The target is a DUF4019 domain-containing protein from Novosphingobium, possibly just one domain of it, and the starting design is a 70-residue minibinder.

Target sequence: MLAGCGVKESIEDASAQVDQFHAALDAGDWQAVWKRADPELRKATRREQFGRLLKAVHRKLGNVQSSRQVGWNANATTGGSFVTLTMQTTFEKGVGTEQFVYRKGDGGKLMLVGYDIQSQDMMLN

Starting design: GLPPPPYAFRDSDDPRAVFREMERKYAASGRYRVTLEPSRDRDRREYEINIYRRDPAGRLTPWAGFVVPA

In silico complex, binder last:
């Protein structure tokens, strides 16, 4: 079964954005993530809350060791084109399932609109 | 409404039961096609469920996908 060129390319672009997110997370640079995010993320989330979340992820779980894509969705709506990746991520101190939502902006650049993580290890550490 | 985003299912899920549920959810309208295939990564013993959406021209394009542990 062949994937459409546009969808496959968007998934690959989103995967590259996840790699950049993880690098920033490991560097403690949540401000860079916030600054580069889609305005929709900033409307939906307070800056302080976002920073506290990413700092907690890094503190409680440590650096990312590996990440595997376990799901994806590509959806075009009148409100925009969205790509969602679900990642199973191994950190130094535990594991988590992350969900990233990206919106395609002008020029086709994917920008973060949502981030969630589910991790029992994060709750225990 | 928009269907929920796909994600990995729990280890206890039966891939064929998950596949039948996805068919009931999406394929009934004739707008979606759902497939179930073993994962190419044999070490993980997983199945892949892929969901294709039919565009107005009738062409199926990839829309969602996720893995289900065996």

The binder lays its third strand alongside a target strand, so that the backbones of its Trp63, Gly65 and Val67 hydrogen-bond to the target's Ala74, Trp72 and Val70. Nearby, the binder's Glu46 forms a salt bridge with the target's Arg68, and its Tyr7 reaches from a loop to the target's Thr86. Every structure and outcome here is computed by a structure prediction model, and nothing has been measured in an assay. Swaps are always made in the binder, on the best design so far, and the residues they are said to touch are the target's.

What happens if we change leucine 2 to arginine, tyrosine 7 to threonine and arginine 53 to alanine? Leu2 grazes Asn75, Tyr7 rests on Thr86, and Arg53 hydrogen-bonds to Asn75. The candidate is about as likely to bind as before, by the model, so we keep the starting design. Arg2 and Thr7 only brush the target, and Ala53 loses contact, which suggests that the old contacts contribute little at this stage.

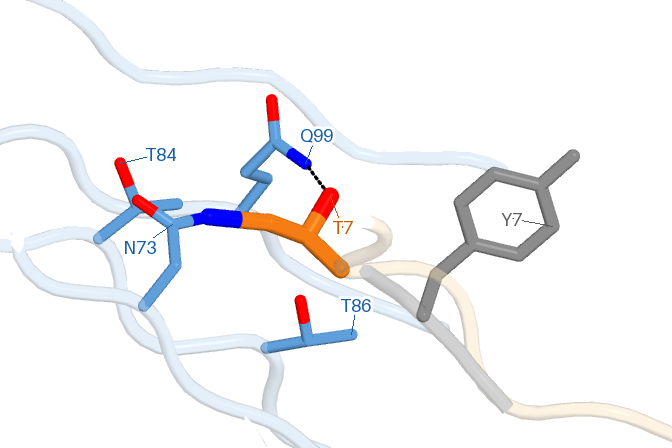
Tyrosine 7 to threonine near the target's Thr86 and Gln99, with the old side chain gray, the new one orange and target residues blue. Dashes in these pictures mark polar contacts in a single prediction; the text counts only contacts that most of the models share.

How about proline 5 to histidine, arginine 33 to lysine and glutamate 46 to phenylalanine? Of these, only Glu46 has a steady contact, its salt bridge to Arg68. The swaps are expected to hurt, and the model cannot place the binder with confidence. Removing the acid that faces Arg68 is a plausible cause.

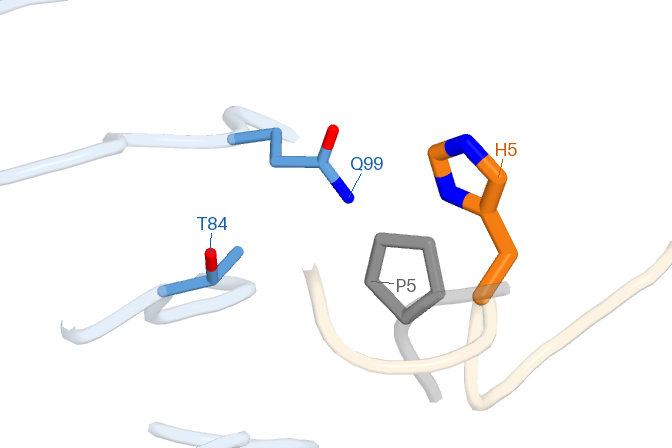
Proline 5 to histidine, overlaid on the earlier pose, near the target's Thr84 and Gln99.

Within the third strand, what comes of threonine 61 to glutamate, alanine 64 to serine and valine 67 to leucine? Thr61 has no regular partner, Ala64 lies against Asn73, and Val67 packs against Val70 as well as pairing with its backbone. This is predicted to boost binding, and it becomes the best design so far. Ser64 stays against Asn73 and adds a hydrogen bond to the backbone of Trp72. Leu67 preserves both Val70 contacts, the binder's Phe9 now reaches Val70 too, and Glu61 has no steady contact. A small hydroxyl may secure the strand pairing while leucine covers a hydrophobic spot, though the credit cannot be divided.

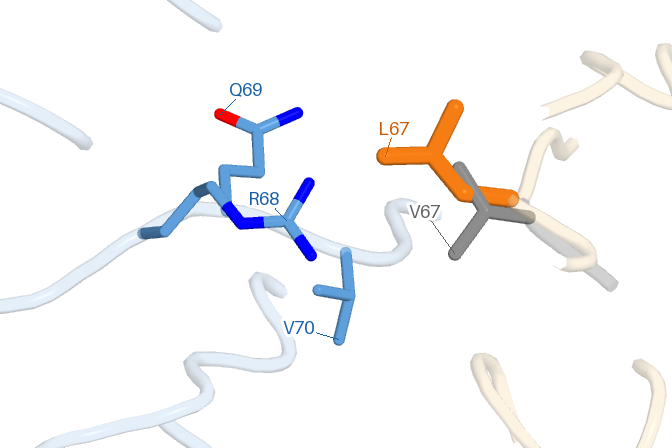
Valine 67 to leucine beside the target's Arg68, Gln69 and Val70.

Suppose we take serine 64 to methionine and leucine 67 to alanine? These residues hold Trp72, Asn73 and Val70. The candidate is far less likely to bind, by the model, and has no reliable pose. Methionine lacks the hydroxyl and alanine offers little to Val70, so both sites probably suffer.

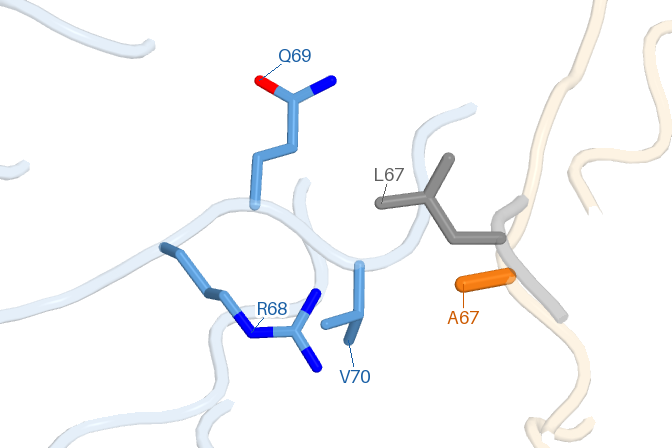
Leucine 67 to alanine beside the target's Arg68, Gln69 and Val70.

What about arginine 44 to leucine, arginine 53 to tyrosine and leucine 67 to asparagine? Arg44 lies against Arg68 despite their like charges, Arg53 bonds to Asn75, and Leu67 covers Val70. Predicted binding is sharply diminished, with no convincing placement. Polar asparagine is a poor match for valine, which may be part of the reason.

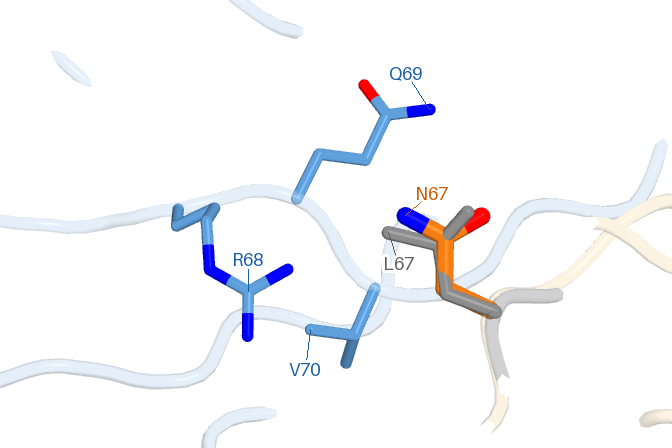
Leucine 67 to asparagine beside the target's Arg68, Gln69 and Val70.

How does the binder take arginine 44 to tyrosine with glutamate 46 to arginine? Both old residues meet Arg68, one by packing and one by a salt bridge. We can expect this to hurt. Tyr44 loses contact, and Arg46 puts a positive charge beside Arg68, presumably turning attraction into repulsion.

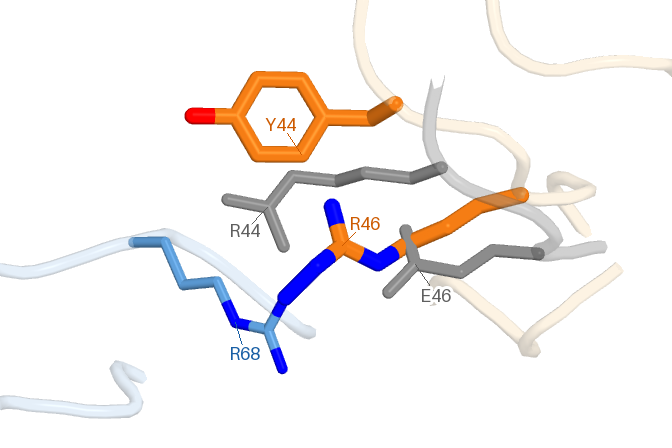
Arginine 44 to tyrosine and glutamate 46 to arginine around the target's Arg68.

And arginine 44 to glutamine with phenylalanine 66 to glutamate? Arg44 leans on Arg68, while Phe66 only skims Val70 and Gly71. By the model, binding becomes much less likely, and no dependable pose emerges. Such light contacts hardly explain it; perhaps Phe66 supports the binder's own fold.

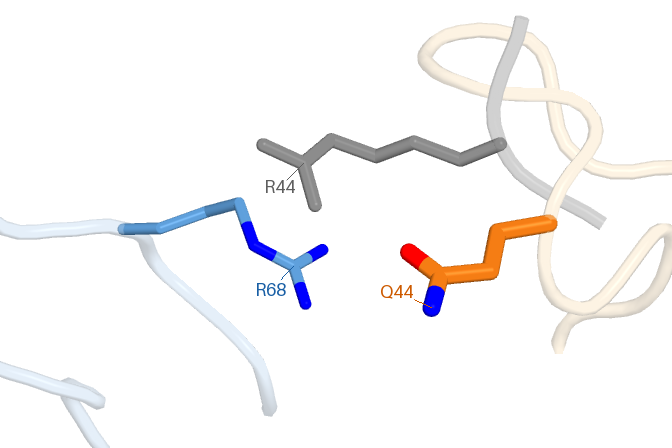
Arginine 44 to glutamine, overlaid on the earlier pose, beside the target's Arg68.

What follows from phenylalanine 9 to histidine, arginine 53 to tyrosine and glycine 65 to leucine? Phe9 touches Val70 and Gln88, Arg53 bonds to Asn75, and Gly65 pairs with the backbone of Trp72. The combination is expected to hurt badly, and the binder's position becomes uncertain. Glycine has no side chain, so a leucine here may crowd Trp72.

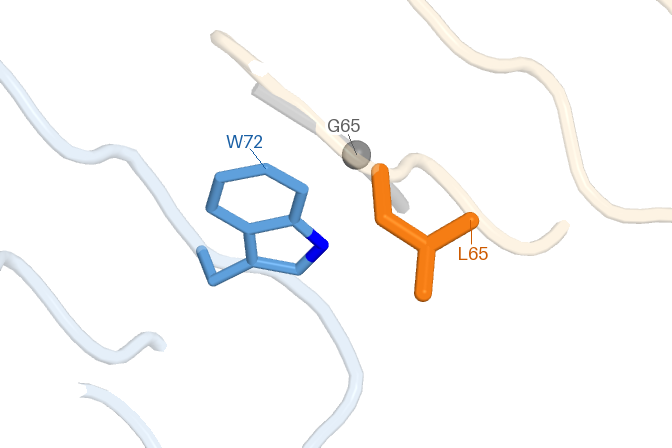
Glycine 65 to leucine, overlaid on the earlier pose, beside the target's Trp72.

Back at Arg68, what do arginine 44 to leucine and glutamate 46 to aspartate do? The old pair supplies packing, a like charge and a salt bridge. The swaps are predicted to diminish binding. Yet Leu44 still packs there and Asp46 still forms the bridge, although the binder's Pro4 slips off Asn73. The shorter acid may have poorer geometry, but the contacts give no clear answer.

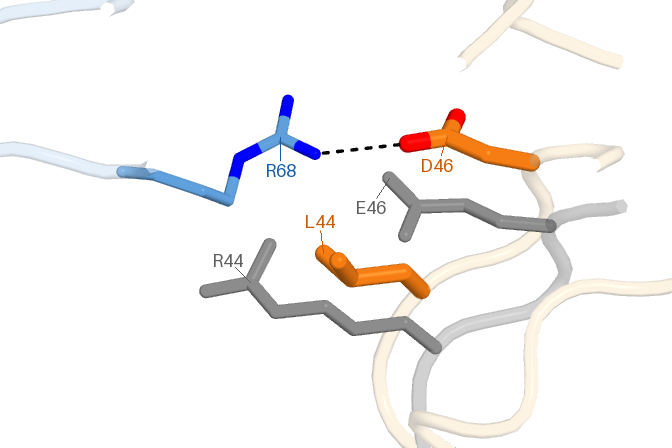
Arginine 44 to leucine and glutamate 46 to aspartate around the target's Arg68.

Where do phenylalanine 9 to aspartate, glutamate 46 to leucine and serine 64 to glutamate take us? Phe9 meets Val70 and Gln88, Glu46 bridges to Arg68, and Ser64 holds Trp72 and Asn73. The model makes this candidate far less likely to bind and finds no trustworthy pose. Losing the salt bridge while putting a larger, charged residue at 64 is a likely cause.

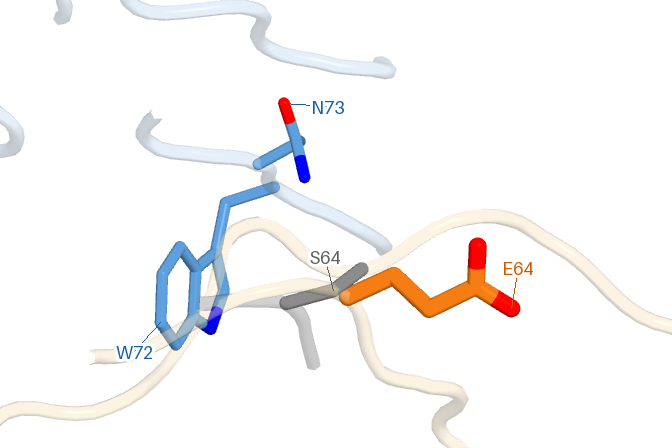
Serine 64 to glutamate, overlaid on the earlier pose, beside the target's Trp72 and Asn73.

What if we try glutamate 46 to glutamine, serine 64 to proline and leucine 67 to phenylalanine? Their main partners are Arg68, Trp72 and Val70, respectively. This is expected to hurt severely, leaving the binder without a well-defined placement. Glutamine has no charge, and proline, lacking a backbone amide hydrogen, may disrupt the strand.

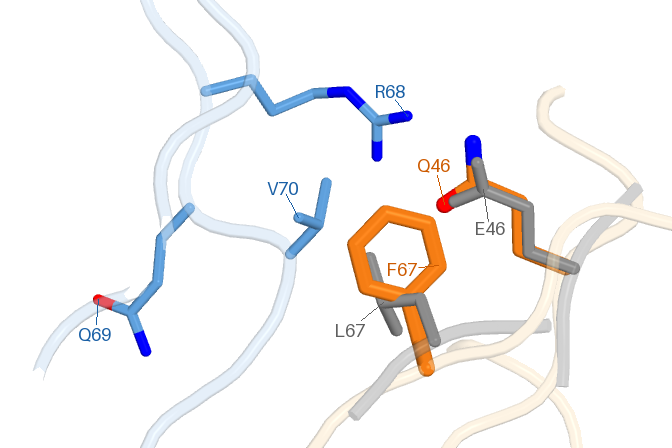
Leucine 67 to phenylalanine and glutamate 46 to glutamine, overlaid on the earlier pose, near the target's Arg68, Gln69 and Val70.

How do alanine 8 to leucine, arginine 44 to lysine and leucine 67 to phenylalanine fare? Ala8 and Leu67 both touch Val70, and Arg44 touches Arg68. Binding is predicted to diminish. Leu8 and Phe67 remain on Val70, Phe67 also reaches Gln69, and the binder's Glu48 gains a salt bridge to the target's Lys8. However, Lys44 leaves Arg68 and the binder's Ser64 no longer packs against Asn73. The extra bulk around Val70 may unsettle the fit.

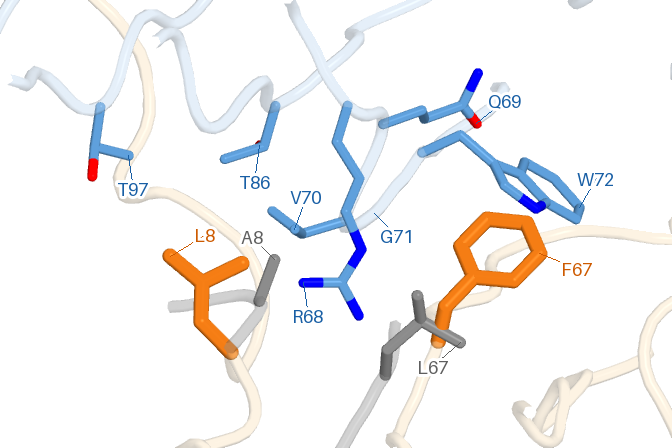
Leucine 67 to phenylalanine and alanine 8 to leucine near the target's Gln69, Val70 and Thr86.

What about two loop swaps, alanine 8 to proline and arginine 40 to lysine? Ala8 rests on Val70, while Arg40 has no steady partner. The candidate is more likely to bind, by the model, and both swaps carry forward. Neither new residue keeps contact with the target, so contacts do not explain the gain. Proline might stiffen the loop in a useful shape.

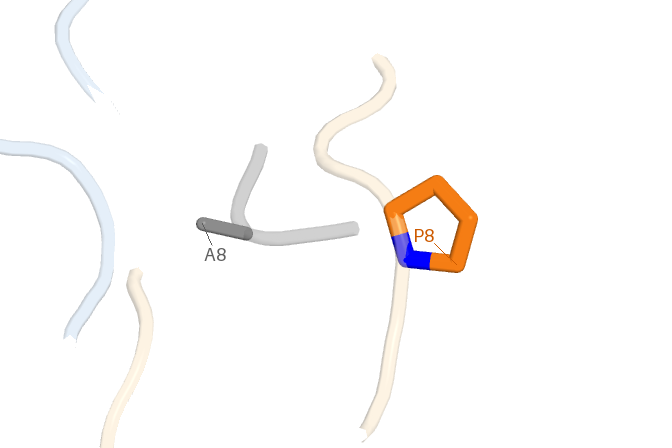
Alanine 8 to proline, with the old binder overlaid on the new pose and no target residue close enough to draw.

Further along that loop, what of phenylalanine 9 to glycine, serine 12 to alanine and aspartate 14 to serine? Only Phe9 engages the target, at Val70 and Gln88. These swaps are expected to help, giving a new best design so far. None of the new residues has a steady contact, but the binder's Tyr7 gains a hydrogen bond to Gln88, its Pro4 reaches Asn75, and its Trp63 adds a bond to the backbone of Ala74. Meanwhile its Arg53 and Trp63 release Asn75, and Trp63 also releases Asn73. Removing the phenyl ring may let the loop settle with Tyr7 at Gln88.

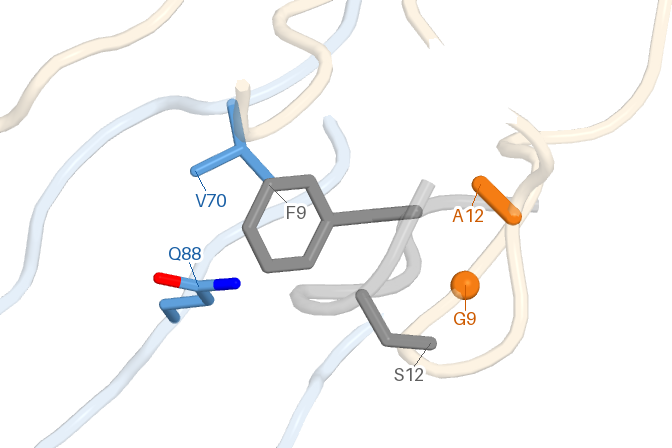
Phenylalanine 9 to glycine and serine 12 to alanine near the target's Val70 and Gln88.

What happens with tyrosine 7 to valine, arginine 44 to tryptophan and glutamate 61 to valine? Tyr7 now lies across Val70, Thr86 and Thr97 and bonds to Gln88, Arg44 meets Arg68, and Glu61 touches Ala3. The model finds binding less likely. Val7 and Trp44 lose contact, Val61 only grazes the nearby helix, and the binder's Pro4 leaves Asn73 and Asn75. Tyrosine seems to matter more in the reshaped loop than it did at the start.

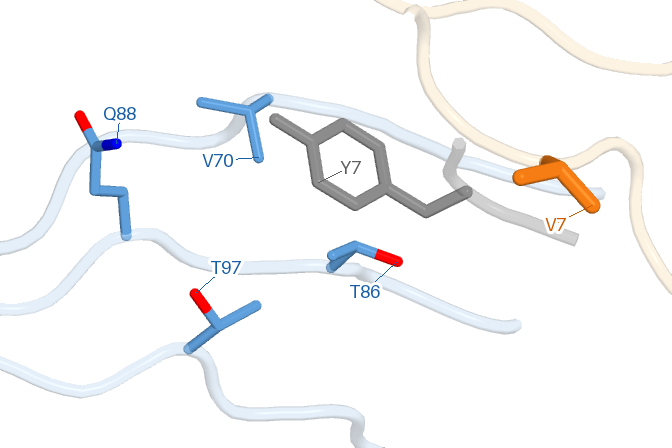
Tyrosine 7 to valine near the target's Val70, Thr86, Gln88 and Thr97.

And if we change proline 4 to leucine and serine 64 to isoleucine? Pro4 sits on Asn73 and Asn75, and Ser64 bonds to Trp72 while touching Asn73. The pair is predicted to diminish binding greatly. Leu4 moves to Gln99, and Ile64 keeps Asn73 but cannot make the side-chain hydrogen bond. A displaced loop and the missing hydroxyl probably both contribute.

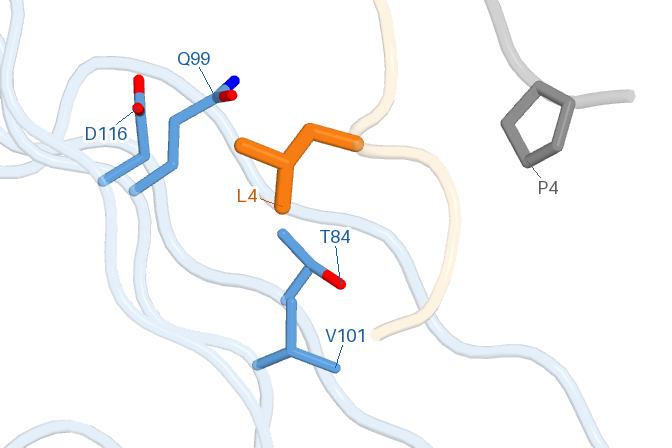
Proline 4 to leucine, with the old binder overlaid on the new pose, near the target's Thr84, Gln99 and Val101.

What do we get from tyrosine 7 to phenylalanine and glycine 65 to valine? Tyr7 spans Val70, Thr86, Gln88 and Thr97, and Gly65 pairs with Trp72. Expect this to hurt a great deal. Phe7 keeps the two threonines but loses Val70 and, having no hydroxyl, the Gln88 bond. Val65 retains the backbone pairing but presses on Trp72, and the pose shifts, suggesting there is little room for a side chain.

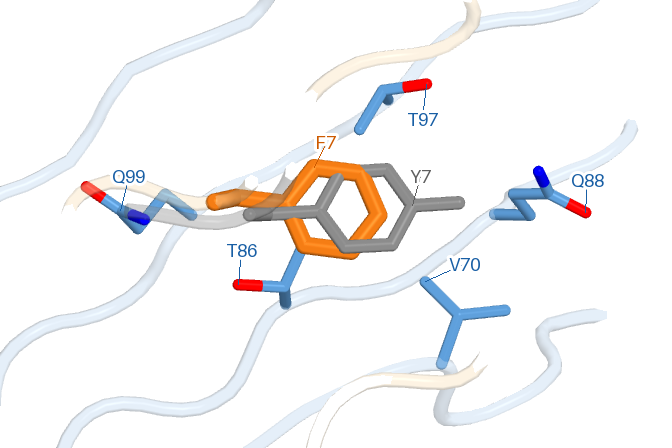
Tyrosine 7 to phenylalanine near the target's Thr86, Gln88 and Thr97.

How about tyrosine 7 to leucine, arginine 44 to tyrosine and glycine 65 to isoleucine? The old residues engage the patch around Gln88, the side chain of Arg68 and the backbone of Trp72. By the model, this candidate is much less likely to bind, and its pose is unresolved. Crowding at 65 and the loss of Tyr7 are again plausible causes.

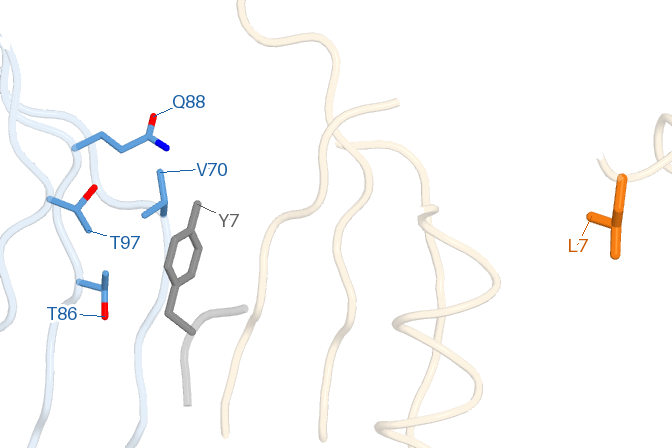
Tyrosine 7 to leucine, overlaid on the earlier pose, near the target's Val70, Thr86, Gln88 and Thr97.

What comes of arginine 10 to serine, arginine 44 to tryptophan and glutamate 46 to aspartate? Arg10 brushes Gln120, and the other two meet Arg68. The swaps are expected to hurt. Ser10 loses contact, but Trp44 packs against Arg68 and Asp46 keeps the salt bridge. Aspartate's shorter reach is again a suspect, though the contacts do not settle it.

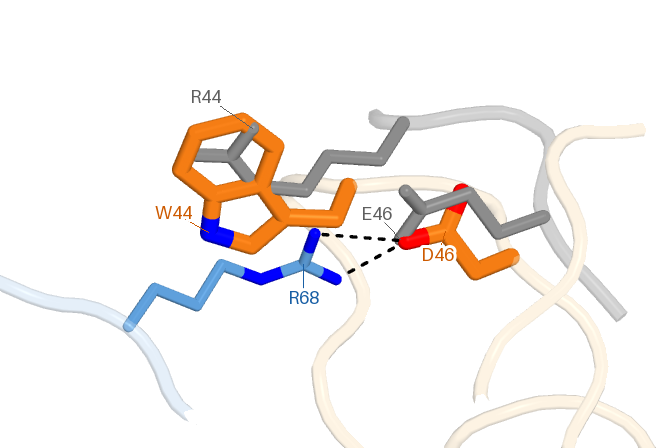
Arginine 44 to tryptophan and glutamate 46 to aspartate around the target's Arg68.

The best design overall therefore carries Pro8, Gly9, Ala12, Ser14, Lys40, Glu61, Ser64 and Leu67. It is far more likely to bind than the starting design, by the model, and its interface is predicted with confidence.

Final design: GLPPPPYPGRDADSPRAVFREMERKYAASGRYRVTLEPSKDRDRREYEINIYRRDPAGRLEPWSGFLVPA

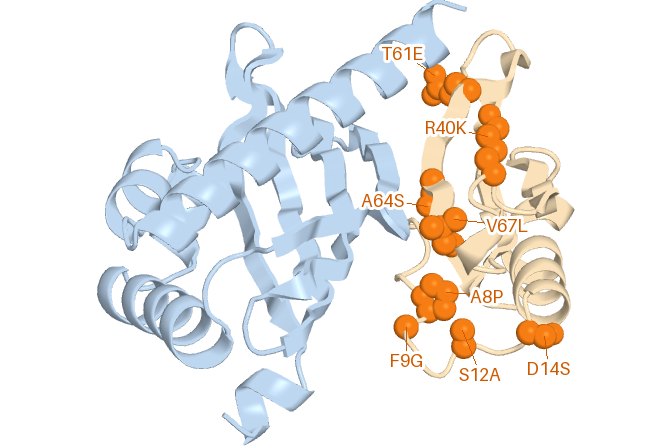
The final complex, with the target pale blue, the binder pale orange and side chains that differ from the start as orange spheres.

What does this target want from a binder? The predictions favor a strand that pairs with its Val70, Trp72 and Ala74. On that binder strand, they favor glycine at 65, a small hydroxyl-bearing serine at 64 and a medium-sized hydrophobic leucine at 67, with Pro62 and Trp63 left in place. Facing the target's Arg68, they favor glutamate at 46 and arginine at 44, despite the latter's like charge. In the binder's opening loop, they favor Pro4 against the target's Asn73 and Asn75, and a tyrosine at 7 whose ring covers the target's Val70, Thr86 and Thr97 while its hydroxyl reaches Gln88, followed by Pro8 and Gly9.

Because the swaps came in groups, each preference is an inference. Still, the predictions argue against bulk at 64 or 65, a tiny, polar or aromatic residue at 67, removing, reversing or shortening the acid at 46, and giving up Tyr7 once the loop has settled around it.